Target, a bacterial glutaredoxin: MKVNVIGSHLCTDTLYALVKLKDKKIEVEFEDISSSFPSLKAFLKARENNPIYNNVKKNGGIGIPFFTLEDGTRTFELDEVLKKIMED

Starting nanobody: QVQLVESGGGVVQAGGSLRLSCAASGSTFGIVIMAWYRQAPGNVRRLVAAIRVSSGRTNYEDSVRGRFTISRDNAENTVSLQMNSLKPEDTAIYYCNVEQLSPSGTEVYSSWGQGTQVTVSS

Folding the sequences together gives this model.
Amino acid sequence: MKVNVIGSHLCTDTLYALVKLKDKKIEVEFEDISSSFPSLKAFLKARENNPIYNNVKKNGGIGIPFFTLEDGTRTFELDEVLKKIMED
Amino acid sequence: QVQLVESGGGVVQAGGSLRLSCAASGSTFGIVIMAWYRQAPGNVRRLVAAIRVSSGRTNYEDSVRGRFTISRDNAENTVSLQMNSLKPEDTAIYYCNVEQLSPSGTEVYSSWGQGTQVTVSS
Repeated sequence: MKVNVIGSHLCTDTLYALVKLKDKKIEVEFEDISSSFPSLKAFLKARENNPIYNNVKKNGGIGIPFFTLEDGTRTFELDEVLKKIMED
Repeated sequence: QVQLVESGGGVVQAGGSLRLSCAASGSTFGIVIMAWYRQAPGNVRRLVAAIRVSSGRTNYEDSVRGRFTISRDNAENTVSLQMNSLKPEDTAIYYCNVEQLSPSGTEVYSSWGQGTQVTVSS
């Protein structure tokens, strides 16, 4: 199973998520918005155009980490990702 | 790593209330989750409630939802559990738990308090 993580190496929640995913025998693809202008620009475009970020923007948050799974699951919740992994 | 000091346990009658408190001290960098677990005699330790430090988002076991409220004081690194409408089934040792990142950001440390007894009499 492959998990895409959009986040930042400066974000404690992102680092926590990366550690928790490390030992799950899964492929983690990390897009670090703090290390790449292309990654940052892609994130900002998605955040502006995708309704999933509406509550994040209303609450003044960045919206990281953000998880995408191969089955099309998109979520801010590490617990949902971990649950899906354990179902496999 | 942190040291955790719990308080507020005791004996109460069914229908009563208690407020548990847990203060985290020492190396408090990187705290991500603060939580309460409980363990009844002969059972495994189970999650009761958790709060995510960054967002304040909470999660509760179904049997306590609506009766228990977890809250955190950011300034003091203190997490509390307000327990209302207590039932004999809530009798357990309650443990404070903190998960935090290592300073390098490559490991998660899980720290536990000593536990505080809550006894609910009929």

The site includes a helical stretch of the target carrying T12, D13, L15, Y16, V19, K20 and K22. It also takes in the loop residues F76 and E77 and the helical residues L78, D79, E80 and K83 that follow them. In the starting design, the nanobody's V32, I33, E99, L101 and V108 gather around target Y16, while its S54 hydrogen-bonds to target D13 and its R57 forms a salt bridge with target E77.

All structures and outcomes here come from computation, with no assay behind them. Numbering runs sequentially along each chain rather than following an antibody scheme. Every replacement is in the nanobody, and each trial is built on and compared with the best design so far, initially the starting one.

Trial 1 combines R52E in CDR2 with V108W in CDR3. R52 only grazes target D13, while V108 rests against target Y16 and V19. The modelled interface deteriorates, and the variant has no reliable pose. Glutamate may be repelled by the nearby aspartate, and tryptophan may be too bulky for the valine's space, but the two effects cannot be separated.

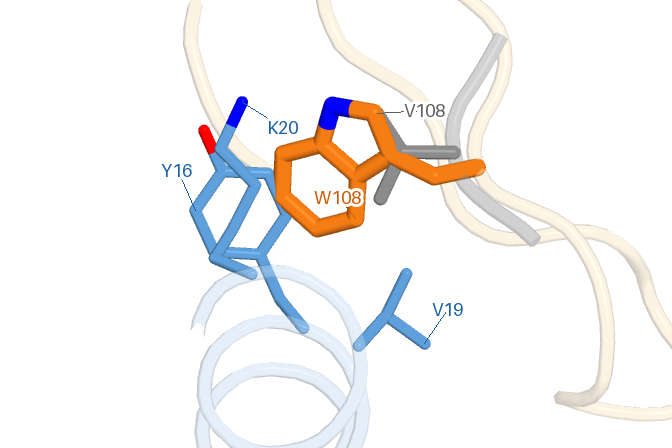
V108W is overlaid on the earlier design's pose beside target Y16, V19 and K20, with the old side chain gray, the new one orange and target residues blue. The close-ups each come from a single predicted structure, whose polar contacts are dashed; a bond that most other predictions lack is treated as absent in the text.

Trial 2 makes E99L and V108G, both in CDR3. E99 lies against target Y16, hydrogen-bonds to it and forms a salt bridge with target K20; V108 covers target Y16 and V19. The predicted effect is negative, with no dependable placement of the nanobody. Leucine cannot make the glutamate's polar bonds, and glycine has no side chain to pack, so either loss could be responsible.

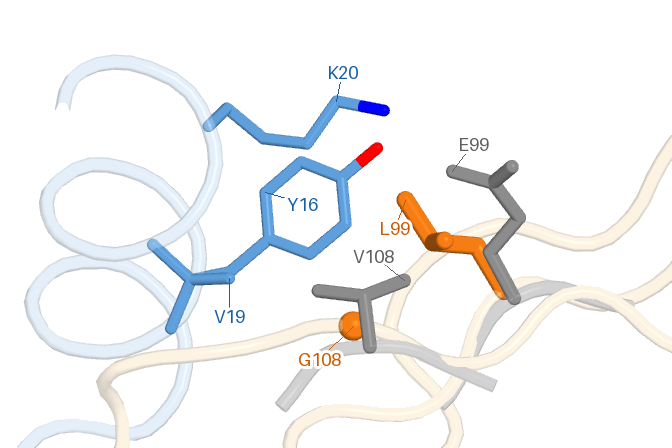
E99L and V108G are overlaid on the earlier design's pose, with target Y16, V19 and K20.

Trial 3 pairs R52H with L101T in CDR3. R52 sits at the edge of target D13, and L101 spans target T12, L15 and Y16. Here the modelled interface deteriorates and the pose becomes uncertain. A small, polar threonine probably covers this largely nonpolar patch less well than leucine, though the histidine may contribute too.

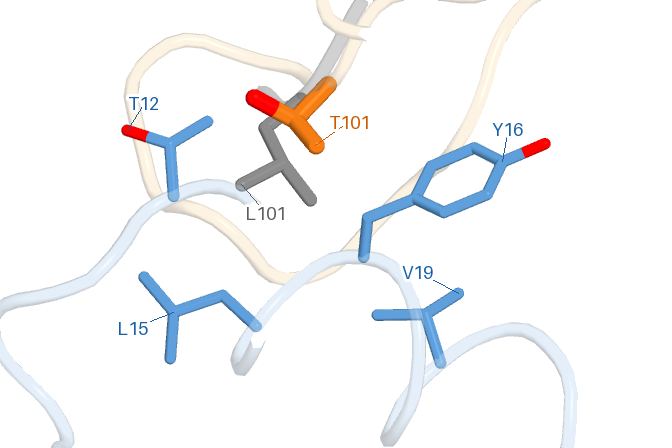
L101T is shown with target T12, L15, Y16 and V19.

Trial 4 introduces F29S in CDR1 and S54R in CDR2. F29 has no consistent contact with the target, whereas S54 hydrogen-bonds to target D13. The modelled interface is essentially unchanged. S29 also makes no lasting contact, and R54 merely brushes target T12 and D13, without the salt bridge its charge might suggest. The serine's hydrogen bond appears dispensable, but the pair brings no gain and is not kept.

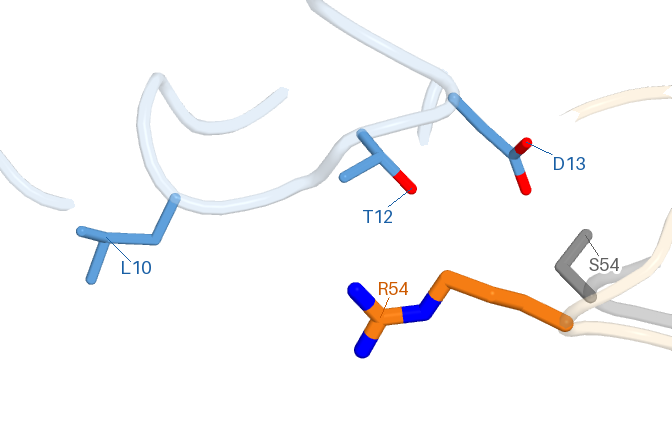
S54R is shown with target L10, T12 and D13.

Trial 5 tests V32I in CDR1 with T106L in CDR3. V32 leans on target Y16, and T106 makes glancing contact with target V19 and K22. The predicted effect is negative, and no trustworthy pose emerges. Both replacements add nonpolar bulk, and this trial alone cannot say which is poorly accommodated.

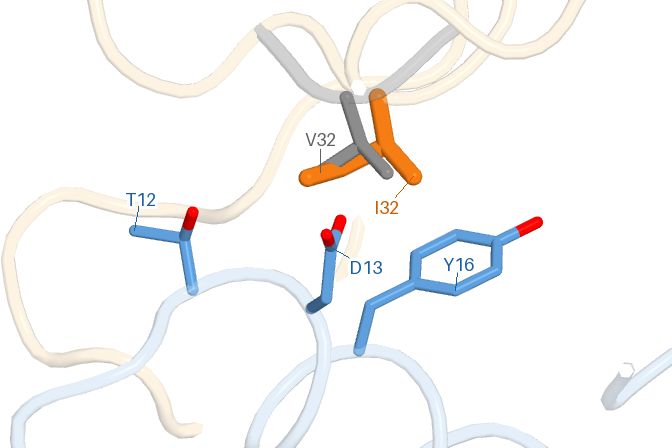
V32I is shown with target T12, D13 and Y16.

Trial 6 makes V32I by itself, again replacing the valine that lies against target Y16. The predicted effect is neutral. I32 keeps that contact and also reaches target T12, so there seems to be room for an extra methyl group without any reward for it. This points to T106L, alone or in combination, as the problem in trial 5. V32 stays.

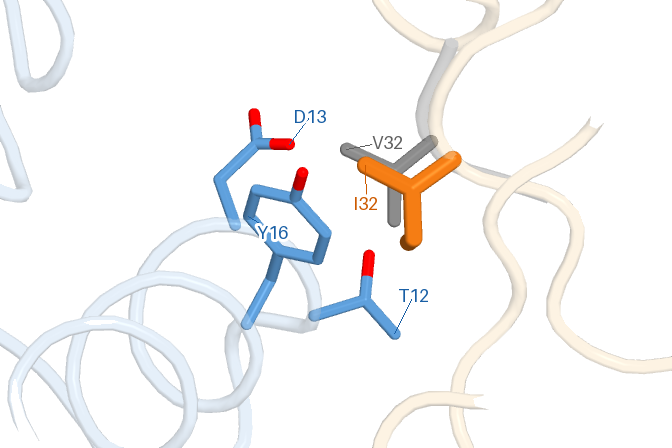
V32I is shown beside target T12, D13 and Y16.

Trial 7 combines E99N and L101I. E99 bonds to target Y16 and K20, while L101 lies across target T12, L15 and Y16. The modelled interface deteriorates, leaving the nanobody without a well-defined position. Asparagine is shorter than glutamate and uncharged, so it cannot preserve the salt bridge. Isoleucine remains nonpolar but branches closer to the backbone, which may alter the fit. Both variants that replace E99 fare badly, though each carries a second change.

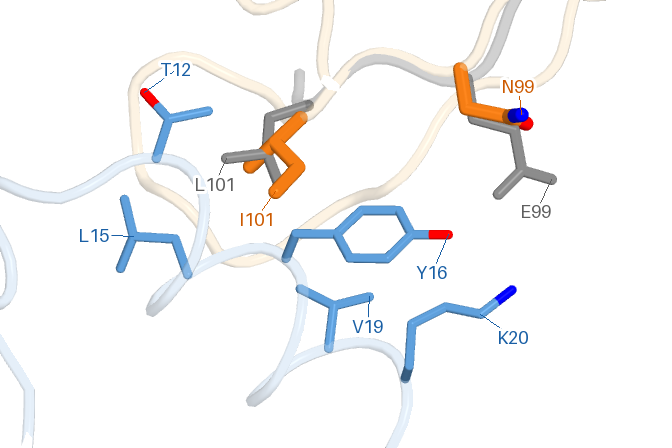
L101I and E99N are overlaid on the earlier design's pose, with target T12, L15, Y16, V19 and K20.

Trial 8 brings together V32T and S54R, replacing the valine on target Y16 and the serine bonded to target D13. The predicted effect is negative, and the pose is unreliable. Since S54R was tolerated in trial 4, V32T is the likelier cause. Threonine has nearly the shape of valine but puts a hydroxyl in place of a methyl, suggesting that this contact needs to be nonpolar.

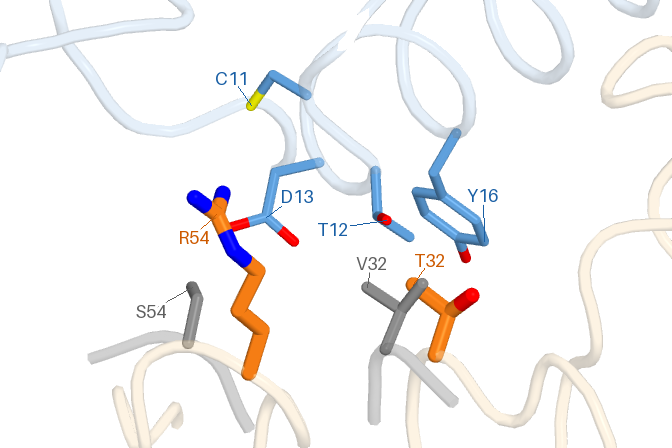
V32T and S54R are shown with target C11, T12, D13 and Y16.

Trial 9 makes L101P alone, at the position touching target T12, L15 and Y16. The modelled interface holds about level. Proline packs against the same residues, so a compact nonpolar ring can apparently stand in for leucine, and the loop seems to accept the backbone constraint. With nothing gained, L101 remains.

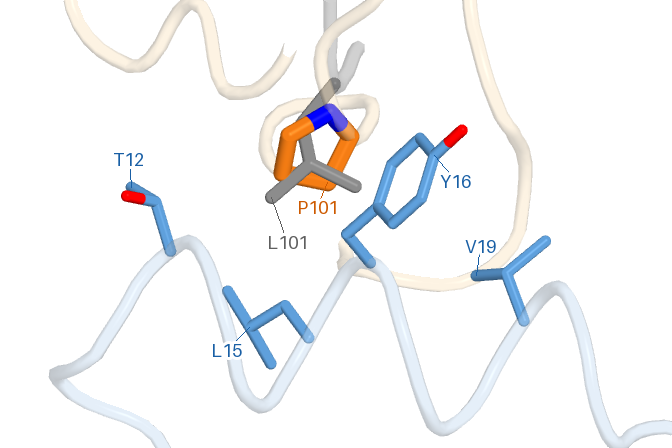
L101P is shown with target T12, L15, Y16 and V19.

Trial 10 pairs I33R in CDR1 with G105F in CDR3. I33 sits against target Y16, and G105 scarcely reaches target L15 and V19. The modelled interface improves. R33 retains the contact with Y16 and adds a salt bridge to target D79, while F105 settles on target L15. The nanobody's R52 and V108 also gain packing on target Y16 and K20, respectively. Arginine plausibly suits its position because its long stem can lie along the tyrosine while its charged tip meets the aspartate, and phenylalanine supplies nonpolar surface that glycine lacks. The credit cannot be divided, and both replacements are carried forward.

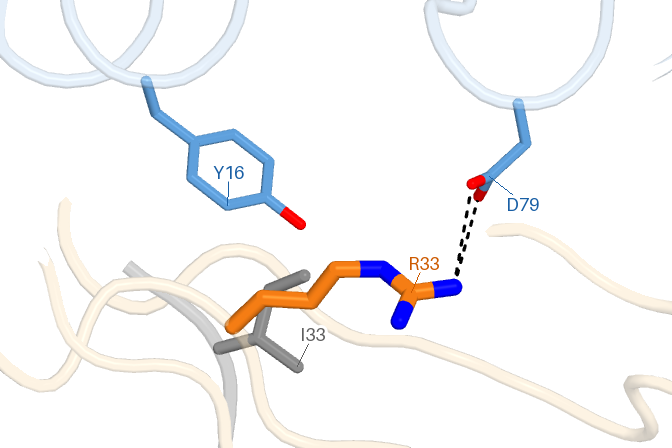
I33R is shown with target Y16 and D79.

Trial 11 adds N59H in CDR2 and T106Q in CDR3. N59 lightly touches target E77 and D79, and T106 now skims only target V19. The predicted effect is positive. H59 packs against target D79 and E80, while Q106 stays in light contact with target V19 and K22. Elsewhere, the nanobody's D62 gains a salt bridge to target K83, and its L101 loses contact with target L15. The histidine's broader, polar ring may fit this acidic surface better than asparagine, but neither change is tested alone. Both join the best design so far.

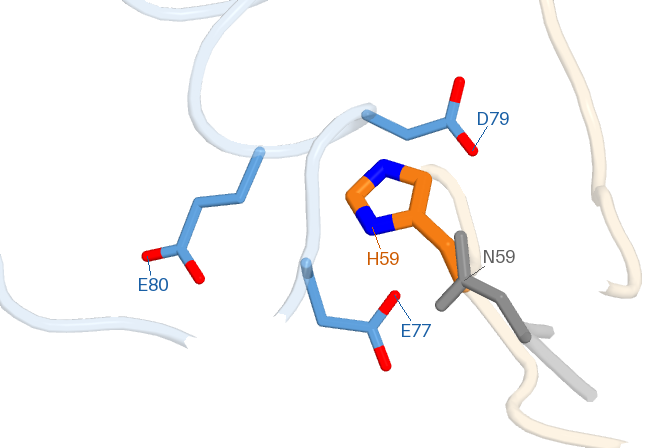
N59H is shown with target E77, D79 and E80.

Trial 12 makes R33N and reverses the change at 106 with Q106T. R33 links target Y16 and D79, whereas Q106 only grazes target V19 and K22. The modelled interface deteriorates sharply, and no credible pose remains. Asparagine has neither the reach nor the charge of arginine. Because threonine at 106 was compatible with the gain in trial 10, the change at 33 is the stronger suspect.

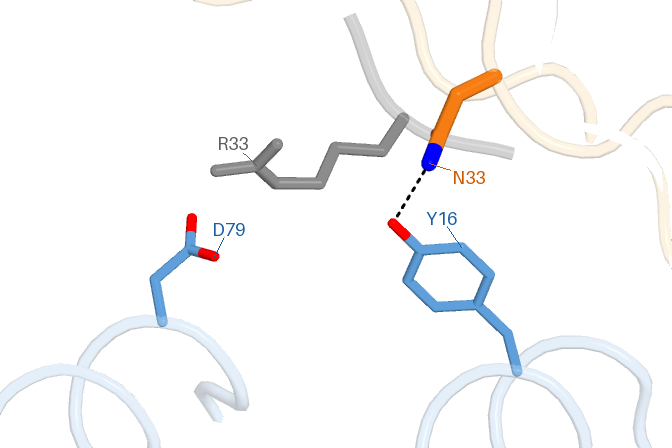
R33N is shown with target Y16 and D79.

Trial 13 tries R33S with the same Q106T, again replacing the arginine on target Y16 and D79 and the glutamine near target V19 and K22. The predicted effect is negative, though less severe than in trial 12. S33 still touches Y16 but lacks the salt bridge, and T106 keeps the light contacts. The nanobody's R52 takes over pairing with target D79 and its S55 hydrogen-bonds to target D13, while its D62 loses target K83 and its L101 loses target Y16. This rearrangement may partly compensate, which could explain why serine costs less than asparagine.

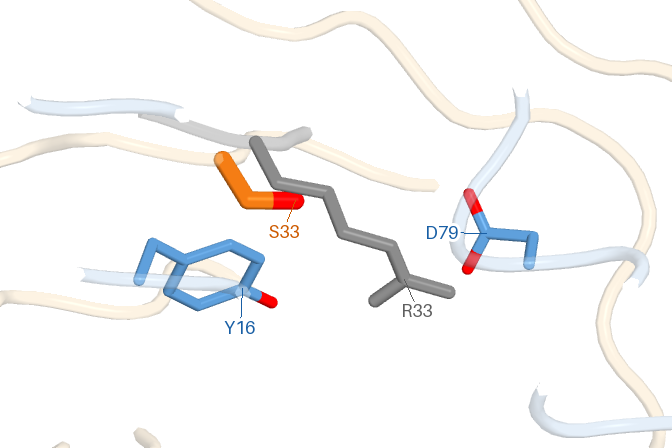
R33S is shown with target Y16 and D79.

Trial 14 tests S54R alone, replacing the serine that hydrogen-bonds to target D13. The modelled interface shows little change. As in trial 4, the arginine only brushes target T12 and D13; the nanobody's L101 also regains target L15. Placing a positive charge near an acidic residue is evidently not enough by itself, and S54 stays.

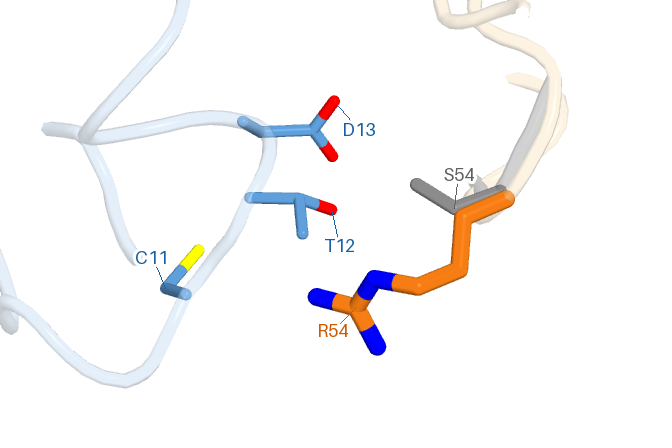
S54R is shown with target C11, T12 and D13.

Trial 15 combines A50T in CDR2 with Q106V. A50 is in marginal contact with target D79, as Q106 is with target V19 and K22. The modelled interface deteriorates. T50 still only skims D79, V106 skims V19 but no longer K22, and the salt bridge between nanobody D62 and target K83 disappears. These small shifts do not clearly explain the result. As with leucine in trial 5, a nonpolar residue at 106 accompanies a decline, but again alongside another change.

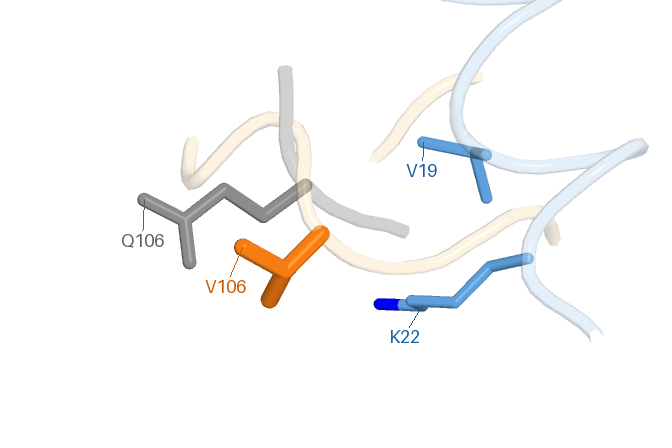
Q106V is shown with target V19 and K22.

Trial 16 makes R52Y alone. In the best design so far, R52 packs against target D13 and Y16 and forms a salt bridge with D13. The predicted effect is strongly positive. Y52 lies against target Y16 and D79 and hydrogen-bonds to D79. The nanobody's S55 picks up a hydrogen bond to target D13, and its E99 and L101 gain packing on target Y16 and L15, respectively. Its H59 leaves target E80, and its D62 loses the salt bridge to target K83, which therefore seems inessential. Tyrosine likely fits because it offers both a broad ring for packing and a hydroxyl for the aspartate, a combination that the glutamate and histidine tried earlier lack. The replacement is kept.

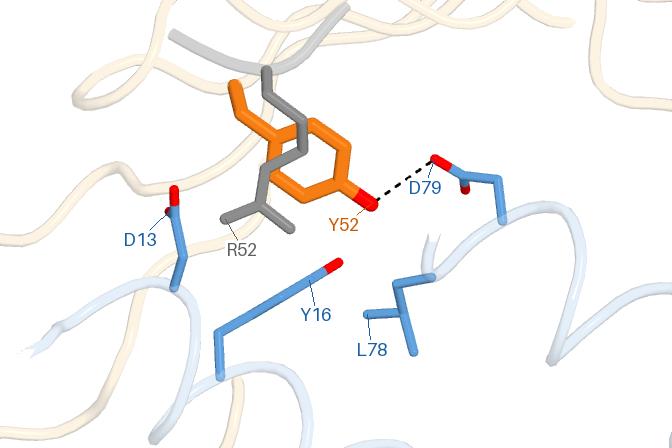
R52Y is shown with target D13, Y16, L78 and D79.

The best design overall carries I33R, R52Y, N59H, G105F and T106Q. Its modelled interface is far better than the starting one and is predicted with confidence.

Final nanobody: QVQLVESGGGVVQAGGSLRLSCAASGSTFGIVRMAWYRQAPGNVRRLVAAIYVSSGRTHYEDSVRGRFTISRDNAENTVSLQMNSLKPEDTAIYYCNVEQLSPSFQEVYSSWGQGTQVTVSS

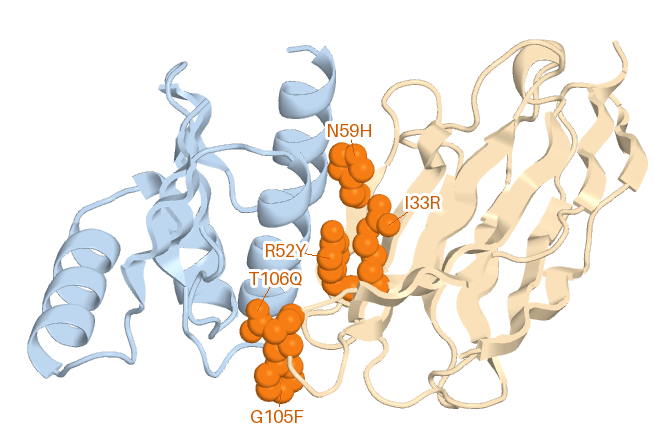
The whole final complex is shown with the target pale blue, the nanobody pale orange and the side chains that differ from the start as orange spheres.

The predictions favor a binder that surrounds target Y16 and also engages target D79. Nanobody R33 and Y52 each touch both, one with a long, positively charged side chain and the other with an aromatic hydrogen-bond donor. Y52 has the clearest support, since its gain comes from a single replacement. Around them, the nanobody's H59 packs on D79 and hydrogen-bonds to target E77, its framework L47 also meets D79, its R57 rests on target F76, and its S55 hydrogen-bonds to target D13.

Along the helix bearing Y16, the predictions favor well-sized nonpolar side chains on the nanobody: valine or isoleucine at 32, leucine or proline at 101, phenylalanine at 105 over target L15, and valine at 108 over target Y16 and V19. They also favor keeping glutamate at 99, which bonds to target Y16 and K20. Nanobody Q106 ends with a backbone hydrogen bond to target K22, so that bond says little about which side chain is best there.

The changes to avoid, on evidence from paired replacements, are short polar residues at 33, threonine at 32 or 101, isoleucine at 101, loss of the acid at 99, glycine or tryptophan at 108, glutamate or histidine at 52, and leucine or valine at 106. Arginine at 54 brings no predicted benefit, which suggests that a charge helps against this target only where it is positioned to meet its partner.